# Substitutions in an antibody Fv against a bacterial HHA-family regulatory protein

Target, the HHA-family regulatory protein: MAKTKQEWLYQLRRCSSVNTLEKIIHKNRDSLSNSERESFNSAADHRLAELITGKLYDRIPKEIWKYVR

Starting Fv, numbered sequentially along each chain: VH: QVQLVQSGAEVKKPGASVKVSCKGSGYNFAYYTMHWVRQAPGQRLEWIGEILPLVGVTRYNQKFKGRVTLTVDISASTAYMELSSLRSEDTAVYYCARIGDTYPAILIWGQGTLVTVSS VL: DVVMTQSPLSLPVTPGEPASISCRSSQSLQDFSGYNYLNWYLQKPGQSPQLLIYGASNRASGVPDRFSGSGSGTDFTLKISRVEAEDVGVYYCMQMLETPITFGQGTKVEIK

Every structure and binding outcome described here was computed rather than measured.

## Trial 1: heavy V57→F

Heavy V57→F, in CDR-H2, ranked better than the starting design. The valine had rested against target I52 and Y67. Phenylalanine kept those partners and also reached target T53, while light Y37 came into contact with target L56. The larger ring probably covered this mostly nonpolar patch more fully. The variant became the running best.

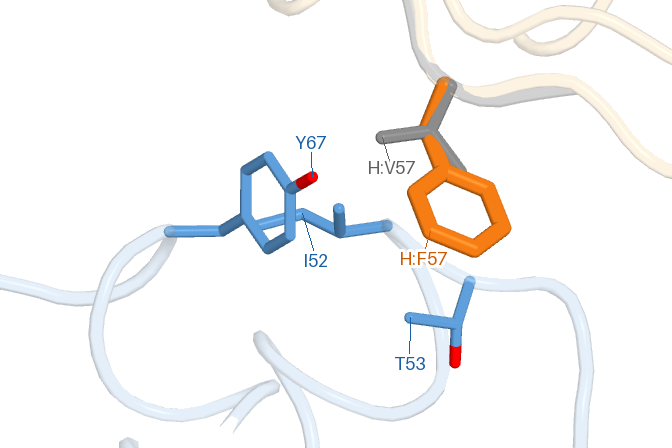
Heavy V57→F, with the old side chain in gray, the new one in orange, and target I52, T53 and Y67 in blue. Each close-up shows one of several predicted models, with close polar atoms joined by dashes; the text follows the consensus of the predictions, so the two can differ.

## Trial 2: light S33→R

With light S33→R, in CDR-L1, predicted binding was far weaker than for the running best. The serine had touched target Y10, but the arginine variant could not be placed reliably on the target. Target R13 and R14 lay nearby, so repulsion between positive charges was a plausible cause. Serine stayed.

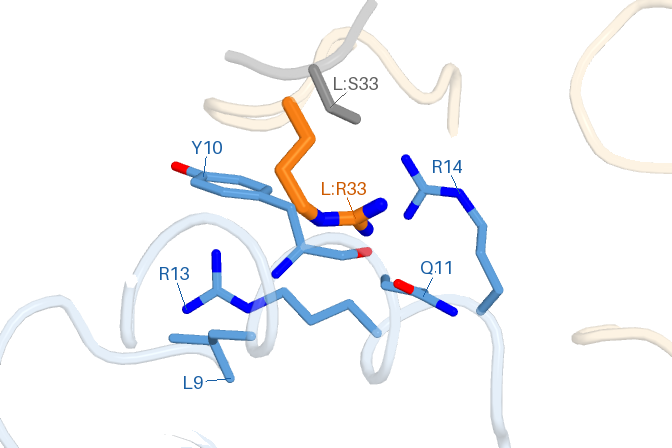
Light S33→R, laid onto the earlier design's pose beside target Y10, R13 and R14.

## Trial 3: light Y35→R

Computed binding went down sharply with light Y35→R, in CDR-L1. This tyrosine had lain against target R14 in the starting design, although it had no steady contact in the running best. The variant gave no dependable complex to inspect and was dropped. A positive charge close to the target's arginines may have been unfavorable.

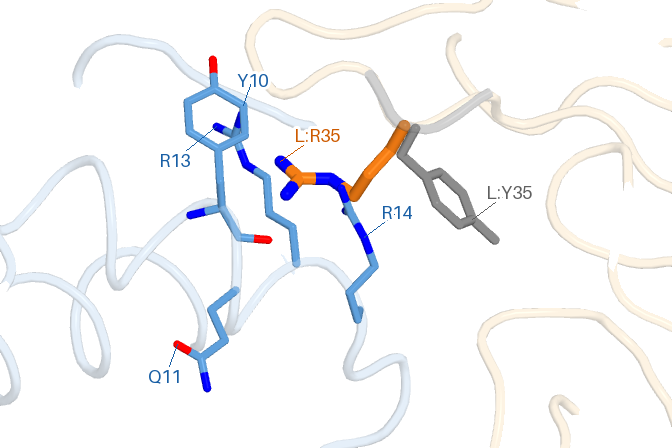
Light Y35→R, overlaid on the earlier design's pose near target Y10, R13 and R14.

## Trial 4: light Y37→R

The light Y37→R variant ranked worse. Arginine preserved the tyrosine's contact with target L56 but brought its charge close to target R47, which suggested repulsion.

Other contacts changed too. Heavy V55 gained target Y67, light D31 gained target L56, and heavy T102 formed a backbone hydrogen bond to target S16. Meanwhile heavy R59, heavy I99 and light F32 lost their packing with target K55, S16 and Y10, respectively. The tyrosine was retained.

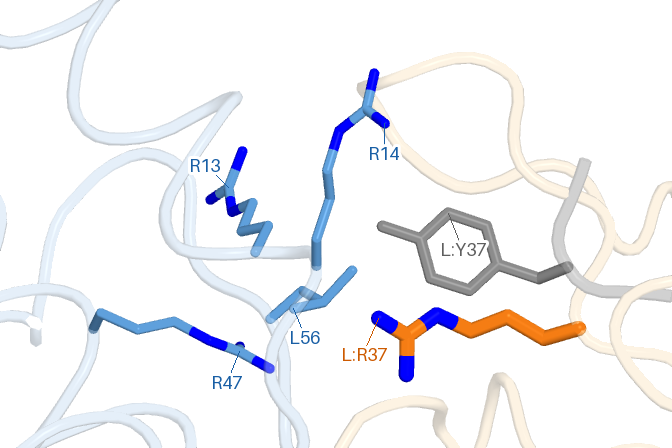
Light Y37→R with target R13, R14, R47 and L56.

## Trial 5: light D31→L

Light D31→L, in CDR-L1, made predicted binding much weaker and was set aside. The aspartate had no consistent target contact in the running best, and the leucine variant had no trustworthy binding orientation, so contacts did not explain the loss. One possibility was that the negative charge had complemented the arginine-rich target surface even without a fixed partner.

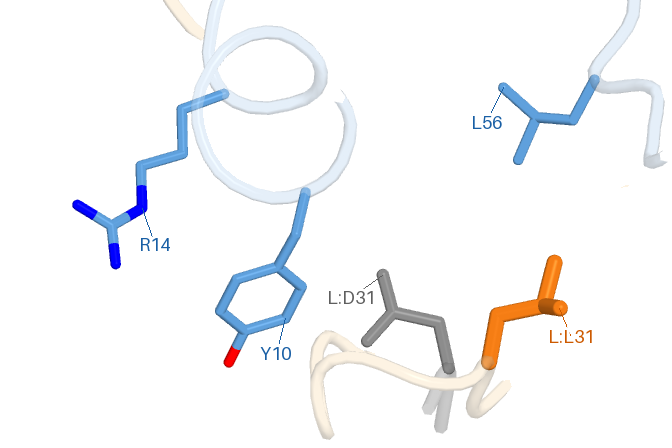
Light D31→L with target Y10, R14 and L56.

## Trial 6: light S33→F

Computed binding went up with light S33→F. Where serine had reached only target Y10, phenylalanine lay along a helix, against target Q6, L9, Y10 and R13. Light D31 also formed a salt bridge with target R13, and the backbones of heavy D101 and target S17 became hydrogen bonded, although light F32 lost its contact with target Y10.

Since arginine had fared badly here, size alone seemed insufficient. An uncharged ring could cover the helix without repelling its arginines. The substitution joined heavy V57→F in the running best.

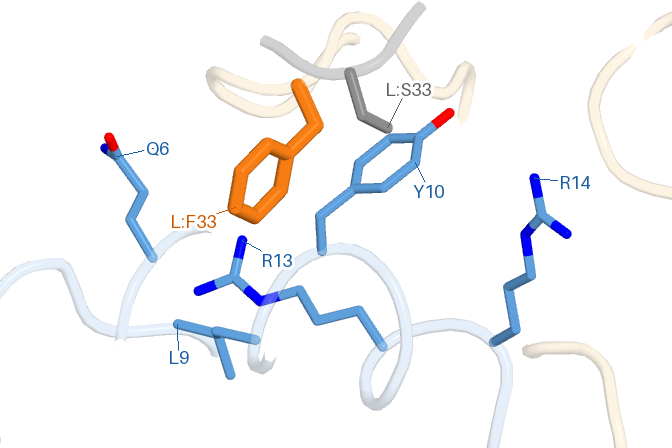
Light S33→F with target Q6, L9, Y10, R13 and R14.

## Trial 7: light D31→W

Light D31→W ranked far worse. It removed the aspartate that now paired with target R13, and the resulting complex was too uncertain to interpret. Leucine and tryptophan had both done poorly here, pointing to a preference for negative charge, though their bulk and hydrophobicity could also have been responsible. Aspartate stayed.

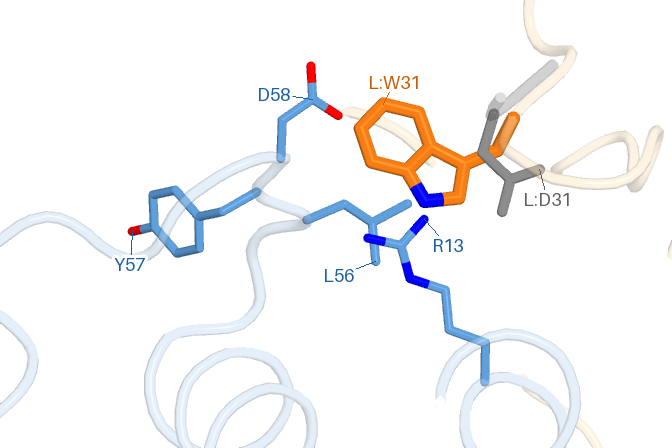
Light D31→W, laid onto the earlier design's pose near target R13, L56, Y57 and D58.

## Trial 8: heavy T102→D

Predicted binding was weaker after heavy T102→D, in CDR-H3. Threonine had made a backbone hydrogen bond to target S16, whereas aspartate only grazed target R14, S16 and T20. Heavy Y103 gained a backbone-to-backbone hydrogen bond with target R14, but heavy D101 lost its own with target S17. The new side chain may have disturbed how the loop presented its backbone, and it was not kept.

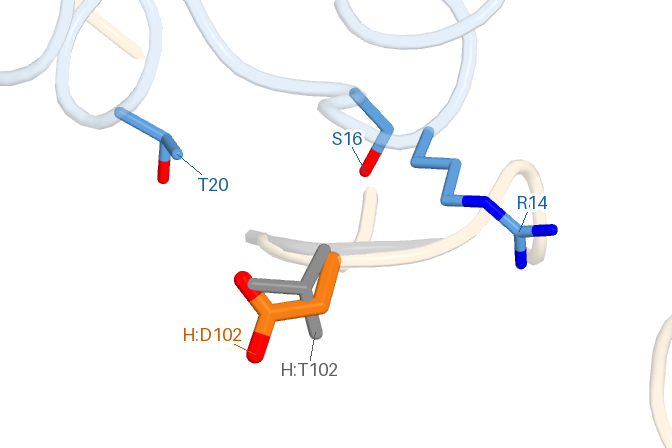
Heavy T102→D with target R14, S16 and T20.

## Trial 9: heavy Y32→K

Heavy Y32→K, in CDR-H1, sent computed binding steeply down. The tyrosine had fitted against target S17 and N19 and hydrogen bonded to the latter. With lysine, no reliable arrangement of the complex emerged. A flexible, charged chain was probably a poor replacement for a flat ring with a precisely placed hydroxyl, and the running best was unchanged.

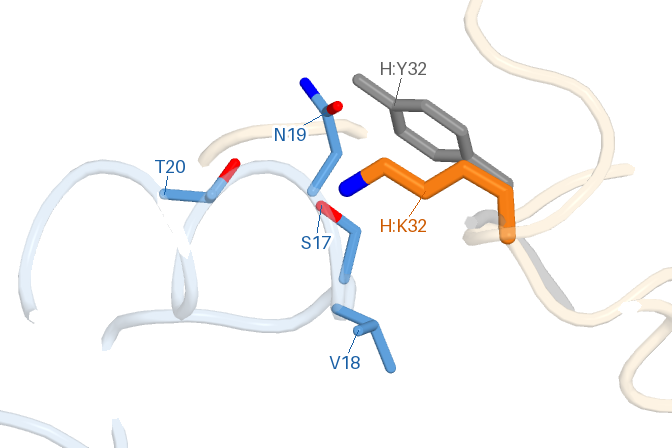
Heavy Y32→K, overlaid on the earlier design's pose beside target S17, V18, N19 and T20.

## Trial 10: heavy D101→S

The heavy D101→S variant, altered in CDR-H3, ranked far worse. Aspartate had sat in a network of backbone and side-chain hydrogen bonds with target S16, S17 and T20. The serine variant could not be positioned with any certainty. Although polar, serine is shorter and uncharged, and it probably could not accept hydrogen bonds as the carboxylate had. Aspartate was retained.

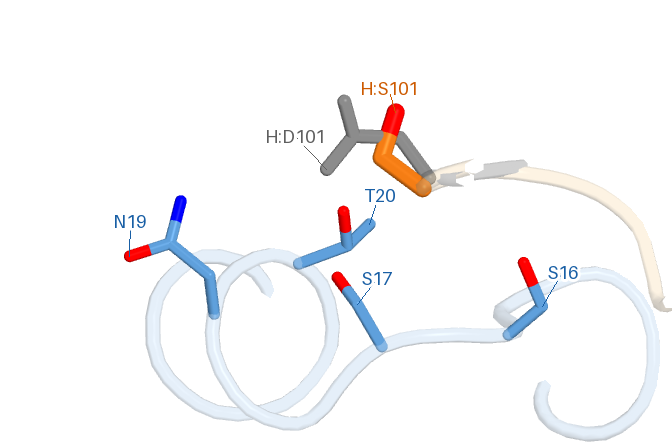
Heavy D101→S, laid onto the earlier design's pose with target S16, S17, N19 and T20.

## Trial 11: light F32→S

Predicted binding became stronger with light F32→S, in CDR-L1. Phenylalanine had leaned on target Q6, while serine only brushed target R13 and D58. These contacts did not account for the gain. With light F33 already covering the helix, an adjacent bulky ring may have been more hindrance than help. The substitution entered the running best alongside heavy V57→F and light S33→F.

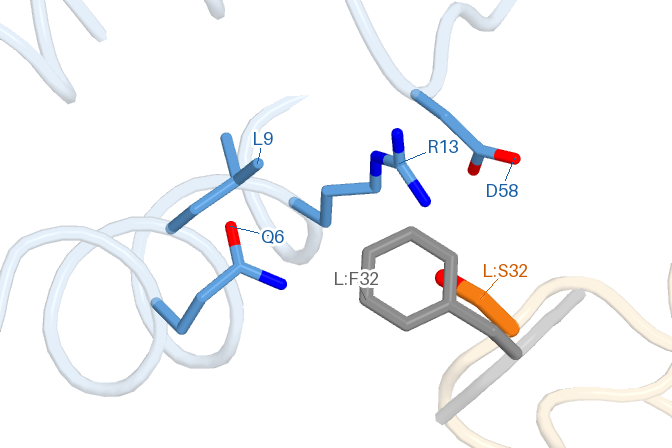
Light F32→S with target Q6, L9, R13 and D58.

## Trial 12: heavy Y32→L

Heavy Y32→L ranked far worse and was discarded. Leucine barely reached target S17 and N19 and could not supply the tyrosine's hydrogen bond. The Fv also shifted on the target. Heavy Y31 and heavy D101 lost their backbone-to-backbone hydrogen bonds with target V18 and S16, respectively, and heavy L52 parted from target V18.

New contacts, from heavy V55 to target Y67 and from heavy D101 to target S17, evidently did not compensate. The spread of these changes suggested that the tyrosine helped position the wider heavy-chain interface.

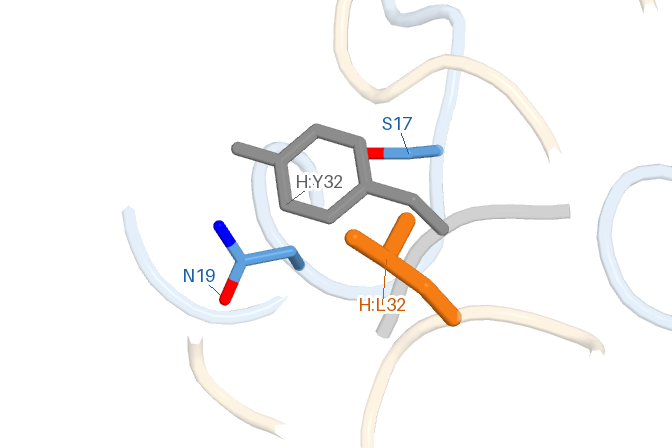
Heavy Y32→L with target S17 and N19.

## Trial 13: heavy I99→L

Computed binding was about the same with heavy I99→L, in CDR-H3. Both side chains sat against target S16, and a new hydrogen bond between heavy N28 and target N19 brought no clear benefit. The site appeared to accept either shape of a medium-sized nonpolar residue. The running best kept isoleucine.

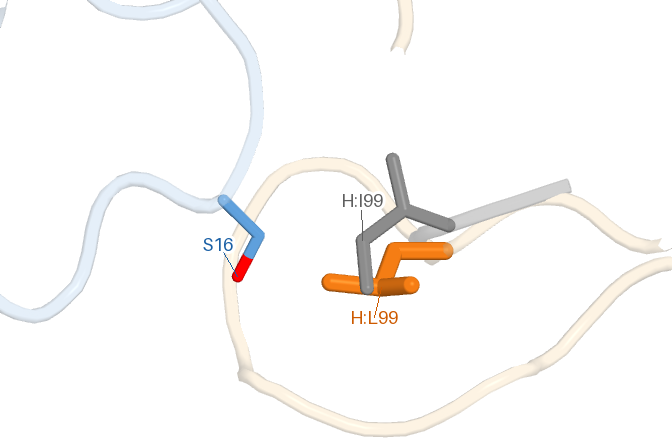
Heavy I99→L with target S16.

## Trial 14: heavy Y103→E

With heavy Y103→E, in CDR-H3, the design ranked better. Glutamate maintained the backbone hydrogen bond to target S16, and light Y37 gained a hydrogen bond to target R14. The negative charge may have suited the arginine-rich surroundings, but no salt bridge from the glutamate appeared, so the benefit could have been indirect. This substitution was carried into the running best.

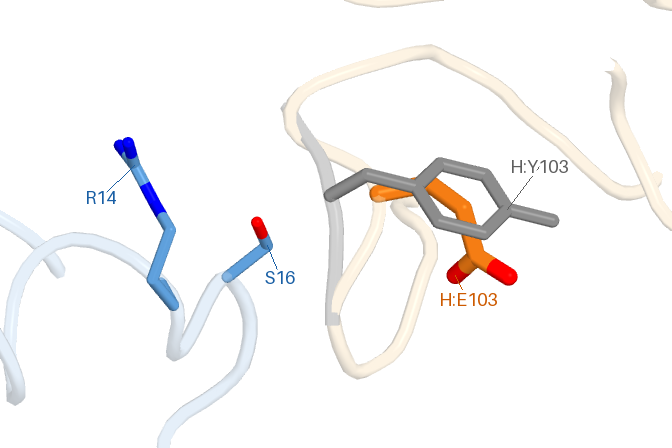
Heavy Y103→E with target R14 and S16.

## Trial 15: heavy Y31→H

Heavy Y31→H, in CDR-H1, left predicted binding essentially unchanged. Histidine retained the packing against target V18 and N19 and the backbone-to-backbone hydrogen bond with target V18. It gave up the corresponding bond with target N19 and the contact with target E22, which therefore seemed to contribute little. Tyrosine remained in the running best.

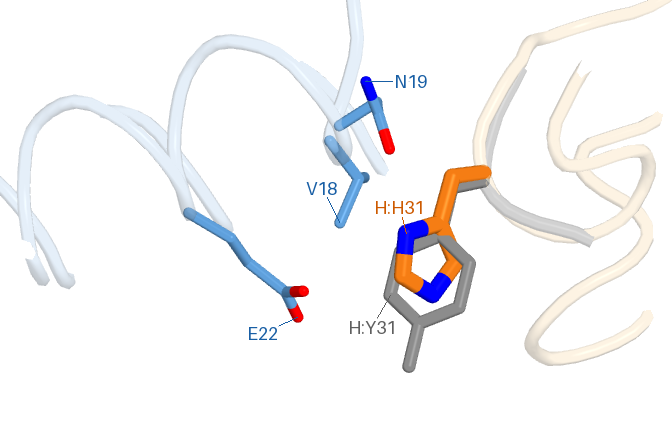
Heavy Y31→H with target V18, N19 and E22.

## Trial 16: heavy Y32→R

Predicted binding was far weaker with heavy Y32→R. The substitution removed the ring that had engaged target S17 and N19, and the Fv's placement became uncertain. Arginine can form hydrogen bonds, yet it fared poorly, as lysine and leucine had. The site seemed to favor tyrosine's combination of aromatic shape and hydrogen bonding, and tyrosine was kept.

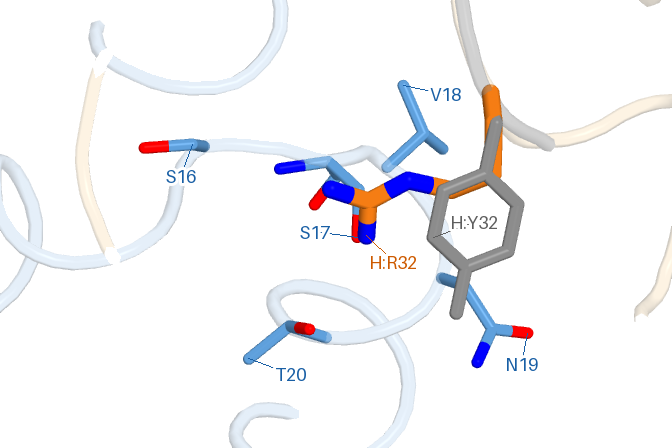
Heavy Y32→R, overlaid on the earlier design's pose beside target S16, S17, V18, N19 and T20.

## The final design

The best design overall combined heavy V57→F and Y103→E with light F32→S and S33→F. It ranked far better than the start, and its interface was predicted with confidence.

Final Fv: VH: QVQLVQSGAEVKKPGASVKVSCKGSGYNFAYYTMHWVRQAPGQRLEWIGEILPLVGFTRYNQKFKGRVTLTVDISASTAYMELSSLRSEDTAVYYCARIGDTEPAILIWGQGTLVTVSS VL: DVVMTQSPLSLPVTPGEPASISCRSSQSLQDSFGYNYLNWYLQKPGQSPQLLIYGASNRASGVPDRFSGSGSGTDFTLKISRVEAEDVGVYYCMQMLETPITFGQGTKVEIK

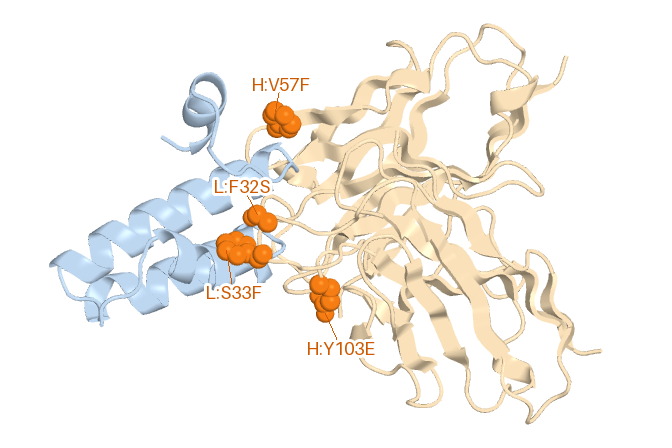
The whole final complex, with the target in pale blue, the Fv in pale orange and the side chains that differ from the start as orange spheres.

## What this target wants from a binder

The predictions favored close hydrogen bonding to the target stretch from S16 to T20, with tyrosine at heavy 32 and aspartate at heavy 101. Threonine was preferred to aspartate at heavy 102. Heavy 31 accepted tyrosine or histidine, and heavy 99 accepted isoleucine or leucine.

Aromatic rings were favored where they extended the packing: at heavy 57 against target I52, T53 and Y67, and at light 33 against target L9, Y10 and R13. Beside light F33, a small serine did better than another ring at light 32.

Around target R13 and R14, the predictions favored acidic residues at light 31 and heavy 103, and tyrosines at light 35 and 37. They argued against arginine at light 33, 35 or 37, against bulky hydrophobic residues at light 31, and against giving up the side chains of heavy Y32 or heavy D101.